Mutating a nanobody against a Rhizobium DUF1284 domain-containing protein

The starting design is a 112-residue nanobody that lies across helices and loops of its target, a DUF1284 domain-containing protein from Rhizobium.

Target sequence: MVPVRLRGHHFLCVLTYRGYGYTEPFVENMTRLVGEIEAGRPVILCKGPDDICGGFTQHCRTVSDHDCGQPHTREMDQTAVEAINALVPVQSGEPFVMDAAMIAALRSGFADNSIRKACLRCSWSDFCTQIAREEYADVKLFET

Starting nanobody: EVQLVESGGGLVQAGGSLRLSCVASGIPPDDPLMAWYRQPPGNERDWVATIPYGGTLYADSVKGRFTVSRDNAKNTLYLQMNSLEPEDTATYYCWDNLYDIWGQGTLVTVSS

Numbering is sequential along each chain, not an antibody scheme. All structures are model-generated, and the binding effects are predicted from them rather than measured.

CDR1 and CDR2 sit against an aromatic patch formed by target Tyr20, Tyr22, Trp124 and Phe127. CDR3 reaches target Ser123 and the stretch from His59 to Ser64, while the framework makes polar contacts with target Asp126, Gln130 and Glu134. Each mutant is made from the best nanobody so far, the working design, and compared with it.

1. Proline 32 goes to glycine and asparagine 97 to aspartate. The proline grazes target Tyr22, and the asparagine hydrogen bonds to target Ser123. Honestly, this mutant looks like a big step backward in predicted binding. It has no reliable pose from which to read a cause.

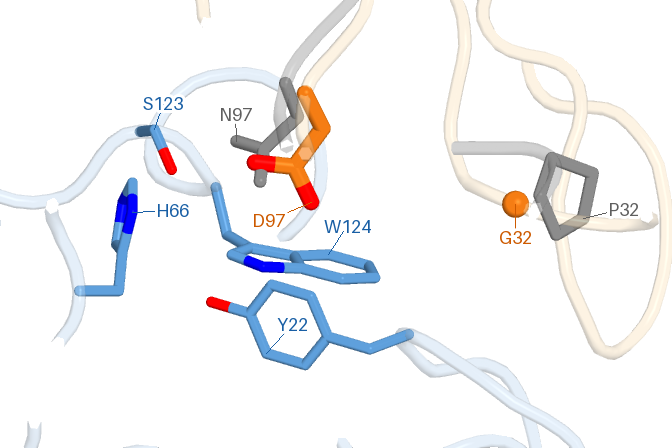
Proline 32 to glycine and asparagine 97 to aspartate, with old side chains gray, new ones orange, and target Tyr22, His66, Ser123 and Trp124 blue. Dashes in these pictures mark polar contacts in a single prediction; the text counts only contacts that most of the models share.

2. Asparagine 97, the partner of target Ser123, goes to aspartate alone. Compared with the working design, this produces far looser predicted binding and no dependable pose. The mutation is enough to do harm in this background, perhaps because the new charge is poorly accommodated.

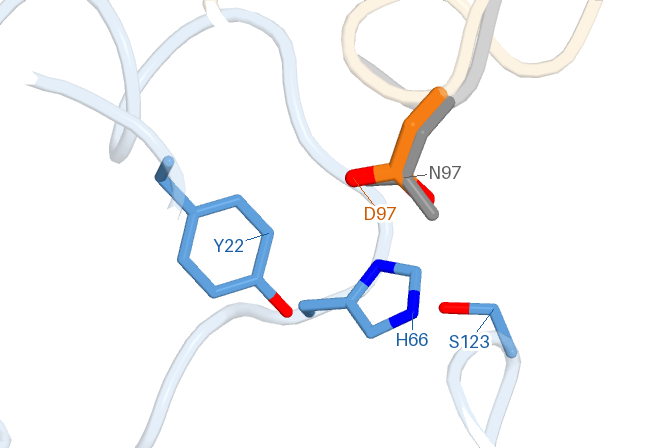
Asparagine 97 to aspartate, near target Tyr22, His66 and Ser123.

3. Glycine 55, which skims target Tyr20, goes to valine, and leucine 98, resting on target Cys60, Val63 and Ser64, goes to tryptophan. The pair is a predicted loss for binding. Added bulk at either site could be responsible, but the pose is too uncertain to tell.

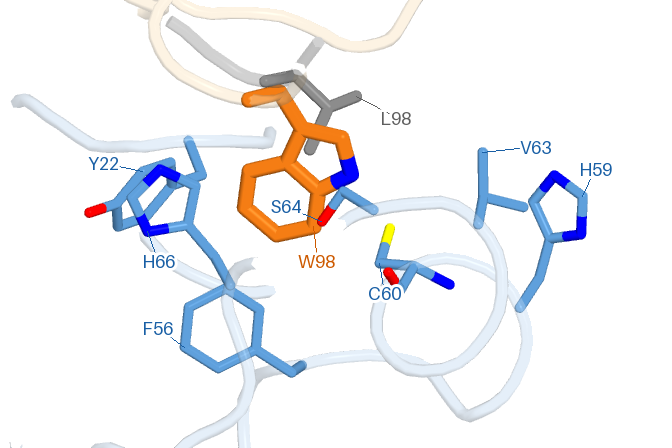
Leucine 98 to tryptophan, near target Cys60, Val63 and Ser64.

4. This mutant takes proline 29 to phenylalanine, proline 32 to glycine, proline 52 to valine and asparagine 97 to aspartate. Pro29 has no stable contact. On the target, Pro32 grazes Tyr22, Pro52 meets Tyr20, Trp124 and Phe127, and Asn97 bonds to Ser123. Predicted binding is up, and this becomes the working design. Val52 lies against target Tyr20, Gly21 and Trp124, while the other sites behave as before. Since the first mutant's mutations are both present, Phe29, Val52 or both must make the difference, possibly by freeing loops that proline constrains.

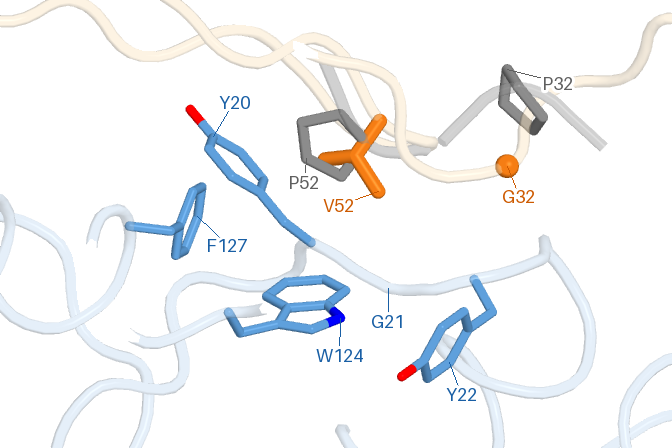
Proline 52 to valine and proline 32 to glycine, near target Tyr20, Tyr22 and Trp124.

5. Leucine 98, on target Cys60, Val63 and Ser64, goes to tyrosine, and aspartate 100, close to target Asp65, goes to lysine. In the modelled complex this mutant binds more favorably, so both are kept. Tyr98 covers target Val63 and Ser64, and Lys100 brushes Ser123. Some contacts disappear, including binder Tyr99's hydrogen bond to target His59. Relief of repulsion between the aspartates is a plausible reason for the gain, though neither mutation is isolated.

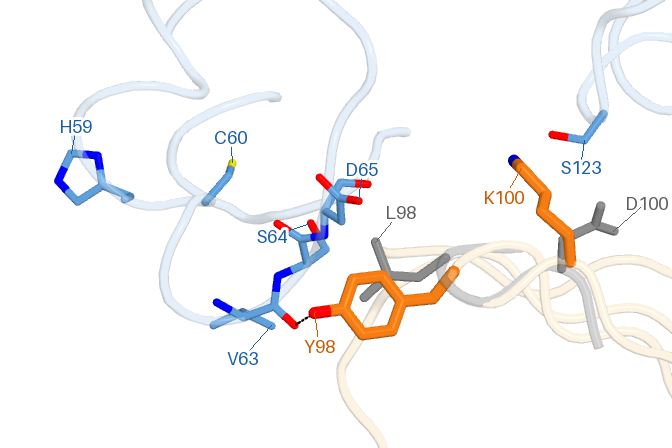
Leucine 98 to tyrosine and aspartate 100 to lysine, near target Val63, Ser64, Asp65 and Ser123.

6. Methionine 34, which has no lasting target contact, goes to leucine. Introducing it is expected to leave binding about the same, and it is not kept. Leu34 also stays off the target, although binder Asp31 and Gly32 gain contacts with target Thr23 and Tyr22.

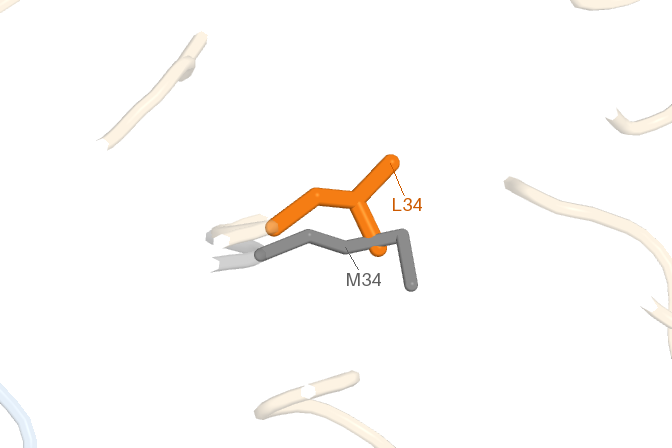
Methionine 34 to leucine, with no target residue close enough to draw.

7. Leucine 33, which leans on target Trp124, goes to tyrosine. Honestly, this looks like an improvement in the prediction, and it is carried forward. Tyr33 spans target Trp124 and Phe127, and binder Thr56 and Tyr58 gain backbone hydrogen bonds to target Tyr20 and Gln130. The larger ring probably fills the aromatic patch better.

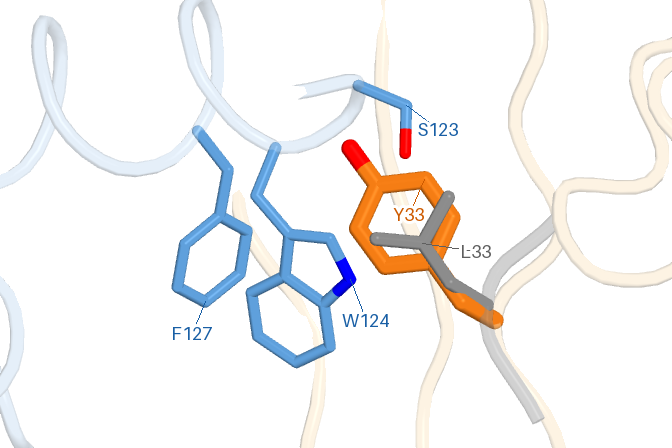
Leucine 33 to tyrosine, near target Ser123, Trp124 and Phe127.

8. Tyrosine 33, on target Trp124 and Phe127, returns to leucine, and lysine 100, now touching target Asp65 and bonding to Ser123, goes to glycine. Against the working design, this produces much looser computed binding. Leu33 reaches only target Trp124, Gly100 holds nothing, and both recently gained backbone bonds vanish. Each mutation may contribute.

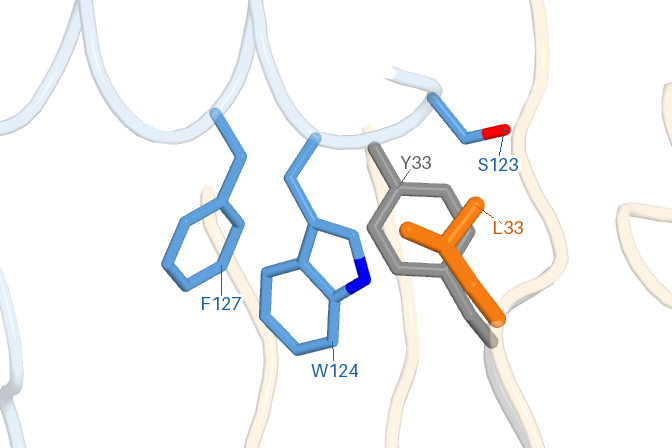
Tyrosine 33 to leucine, near target Ser123, Trp124 and Phe127.

9. Glycine 54 goes to asparagine, glycine 55 to tryptophan, tyrosine 58 to valine and tyrosine 98 to aspartate. The glycines skim the target around Tyr20, Tyr58's backbone bonds to target Gln130, and Tyr98 rests on target Ser64. The set is a heavy predicted loss, with no trustworthy pose. The CDR2 turn may need its glycines' small size or flexibility.

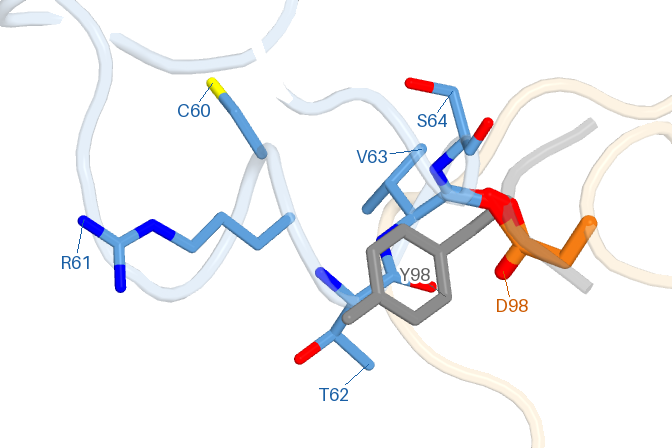
Tyrosine 98 to aspartate, near target Cys60 through Ser64.

10. Aspartate 97, hydrogen bonded to target Ser123, goes to tyrosine. Predicted binding is sharply down versus the working design. Tyr97 bonds to target Tyr22 and presses against it, Ser123 and Trp124, but binder Tyr33 loses target Phe127 and Thr56 loses target Tyr20. The ring seems to win its contacts by displacing others.

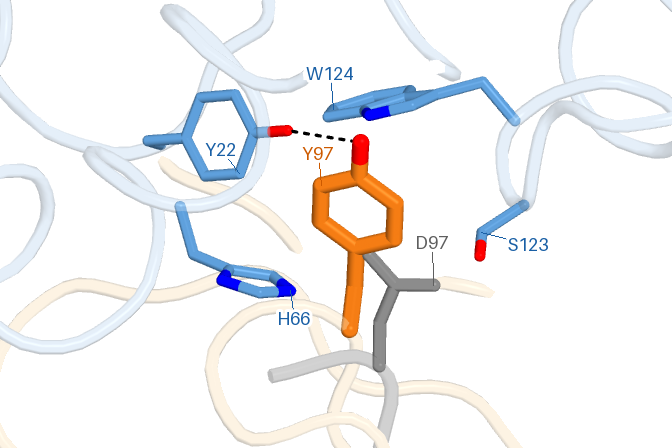
Aspartate 97 to tyrosine, near target Tyr22, Ser123 and Trp124.

11. Aspartate 30, with no regular target partner, goes to glutamine. In the modelled complex this binds about as favorably as the working design, which stays. Gln30 finds no partner either, and contacts gained and lost elsewhere appear to cancel.

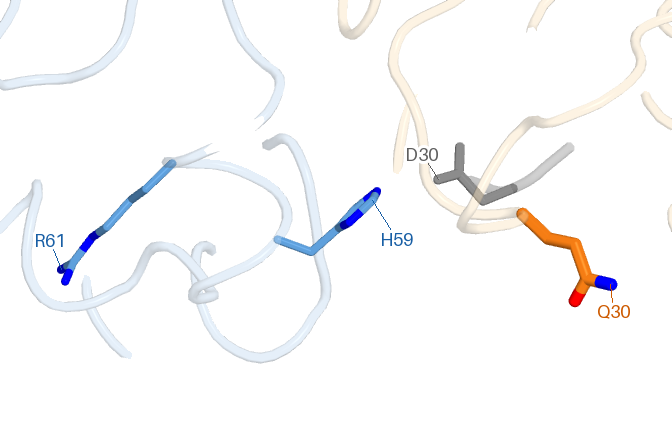
Aspartate 30 to glutamine, with target His59 and Arg61.

12. Aspartate 30, off the interface, goes to asparagine, and tyrosine 98, on target Ser64, goes to aspartate. Introducing both is predicted to leave binding intact, and neither is kept. Asp98 only brushes target Tyr22 and Ser64 through His66, suggesting that the tyrosine ring adds little here.

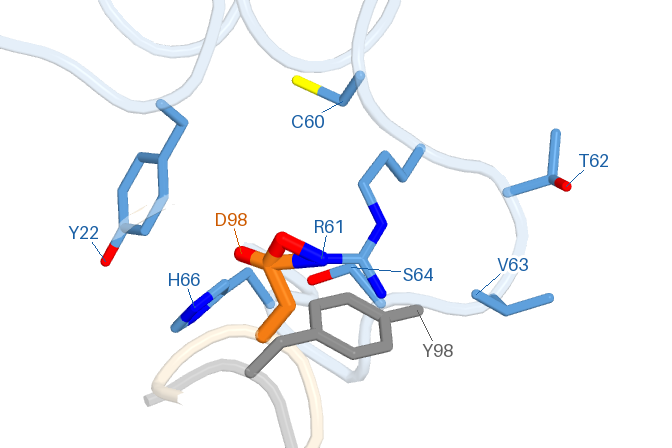
Tyrosine 98 to aspartate, near target Tyr22, Ser64 and His66.

13. Aspartate 97, bonded to target Ser123, goes to glycine, and tyrosine 98, on target Ser64, goes to leucine. Honestly, the prediction looks like an improvement, and both join the working design. Gly97 holds target Ser123 through its backbone, and Leu98 nestles against target Tyr22, Cys60 and Val63. CDR1 engages too: Asp31 meets target Thr23, and Gly32 and Tyr33 meet target Tyr22, although binder Thr56 and Lys100 lose hydrogen bonds. Smaller side chains may together let the loops settle closer.

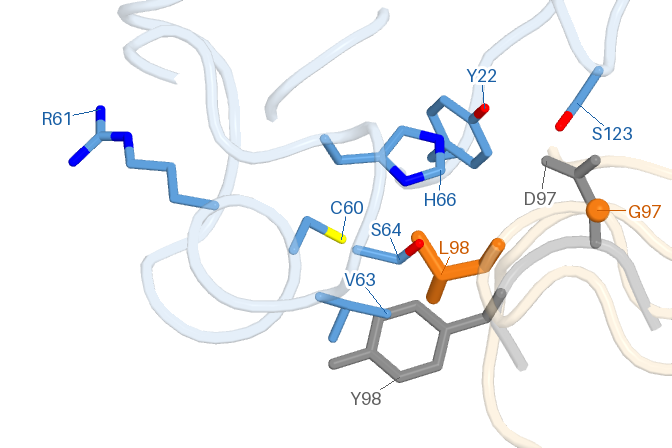
Aspartate 97 to glycine and tyrosine 98 to leucine, near target Tyr22, Cys60, Val63 and Ser123.

14. Tyrosine 33 goes to aspartate, glycine 54 to valine, glycine 55 to leucine and leucine 98 to isoleucine. On the target, Tyr33 covers the aromatic patch, the glycines skim Tyr20, and Leu98 meets Tyr22, Cys60 and Val63. This produces far looser predicted binding than the working design, without a credible pose. A charge among aromatic rings and a crowded CDR2 turn are both suspects.

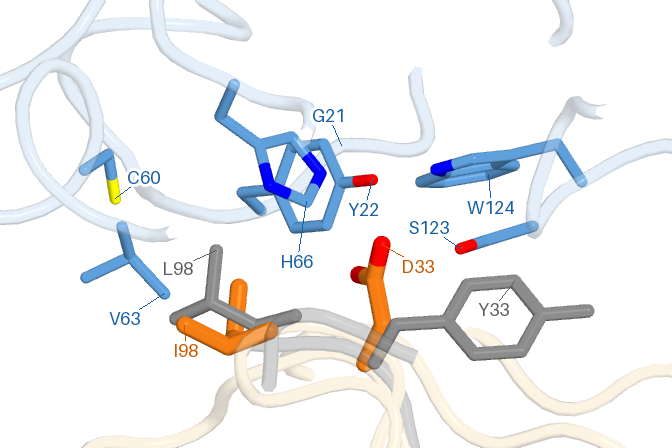
Tyrosine 33 to aspartate and leucine 98 to isoleucine, near target Tyr22, Val63 and Trp124.

15. Glycine 32 goes to tyrosine, leucine 57 to glutamate, tryptophan 95 to serine and leucine 98 to lysine. Their respective target partners are the Tyr22 backbone; Phe127, Gln130 and Ile131; Ser123; and Tyr22, Cys60 and Val63. The combination is a large computed loss for binding. Tyr32 touches target Tyr22 and Thr23 without the backbone bond, Ser95 loses contact, and Lys98 shifts toward target Asp65. Glu57 forms a salt bridge with target Arg18 but sits near Glu134's like charge. The new polar contacts apparently cannot repay what is lost.

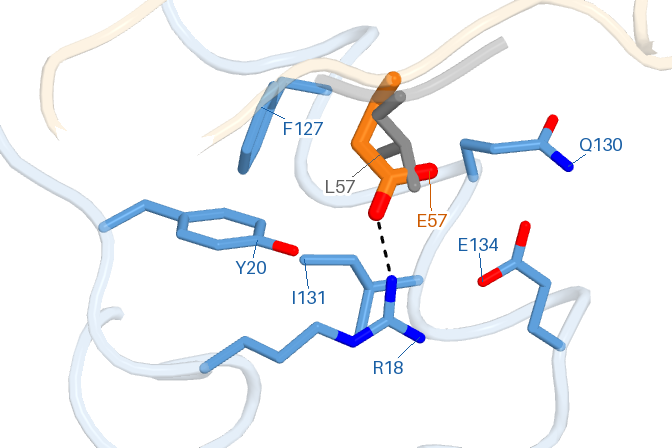
Leucine 57 to glutamate, near target Arg18, Phe127 and Glu134.

16. Glycine 32 goes to proline, tyrosine 53 to serine, leucine 57 to phenylalanine and glycine 97 to tyrosine. Gly32, Tyr53 and Gly97 make backbone bonds to target Tyr22, Gly21 and Ser123. Tyr53 also covers target Thr23, Glu24 and Val27, and Leu57 lies along the target's Phe127 helix. Predicted binding is far down, and no pose is convincing. Tyr97 is a suspect given its earlier effect alone, but the others may share the blame.

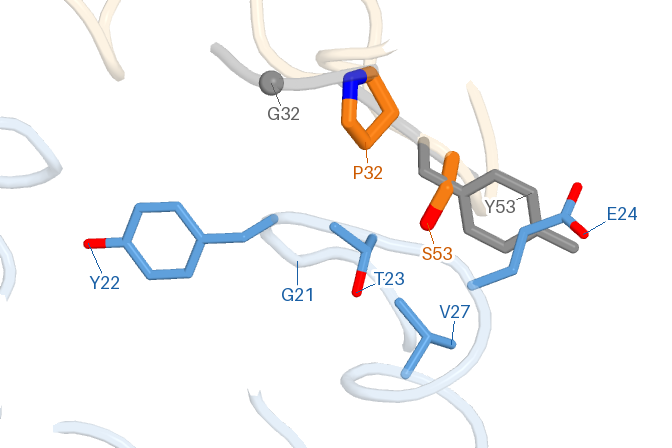
Tyrosine 53 to serine and glycine 32 to proline, near target Gly21 through Glu24 and Val27.

17. Leucine 57, on target Phe127, Gln130 and Ile131, goes to methionine, and tyrosine 99, which bonds to target His59 and touches Val63, goes to leucine. In the modelled complex this binds less favorably than the working design. Met57 keeps the same partners, while Leu99 retains only target Val63, so the missing hydrogen bond is the likelier cause.

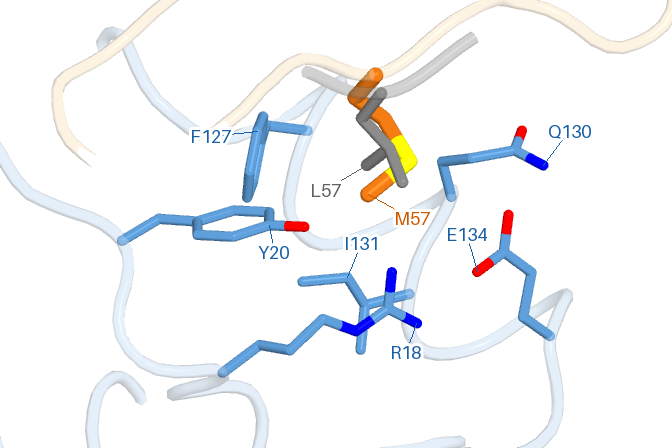
Leucine 57 to methionine, near target Phe127, Gln130 and Ile131.

The best design is mutant 13, predicted to bind far better than the start. It carries Phe29, Gly32, Tyr33, Val52, Gly97 and Lys100, with the original Leu98 restored.

Final nanobody: EVQLVESGGGLVQAGGSLRLSCVASGIPFDDGYMAWYRQPPGNERDWVATIVYGGTLYADSVKGRFTVSRDNAKNTLYLQMNSLEPEDTATYYCWDGLYKIWGQGTLVTVSS

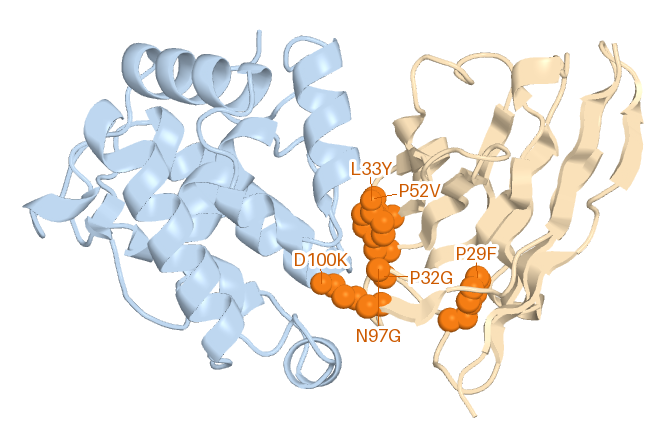
The final complex, with the target pale blue, the binder pale orange and side chains that differ from the start as orange spheres.

So what does this target want? The predictions favor covering its aromatic patch with a ring at binder position 33 and nonpolar side chains at 52 and 57, while binder Gly32 and Tyr53 pair with the target backbone at Tyr22 and Gly21. In CDR3 they favor glycine at 97 together with leucine at 98, a hydrogen-bonding tyrosine at 99, and lysine at 100, which ends up in a salt bridge with target Asp65. Framework Tyr37, Trp47, Asp60 and Lys63 hold the target helix from Asp126 to Glu134, though no mutant tests them. The predictions argue against a bulky ring at 97. Less certainly, since the evidence comes from combined mutations, they also argue against replacing binder Gly54 and Gly55 or putting acidic side chains at 33 and 57.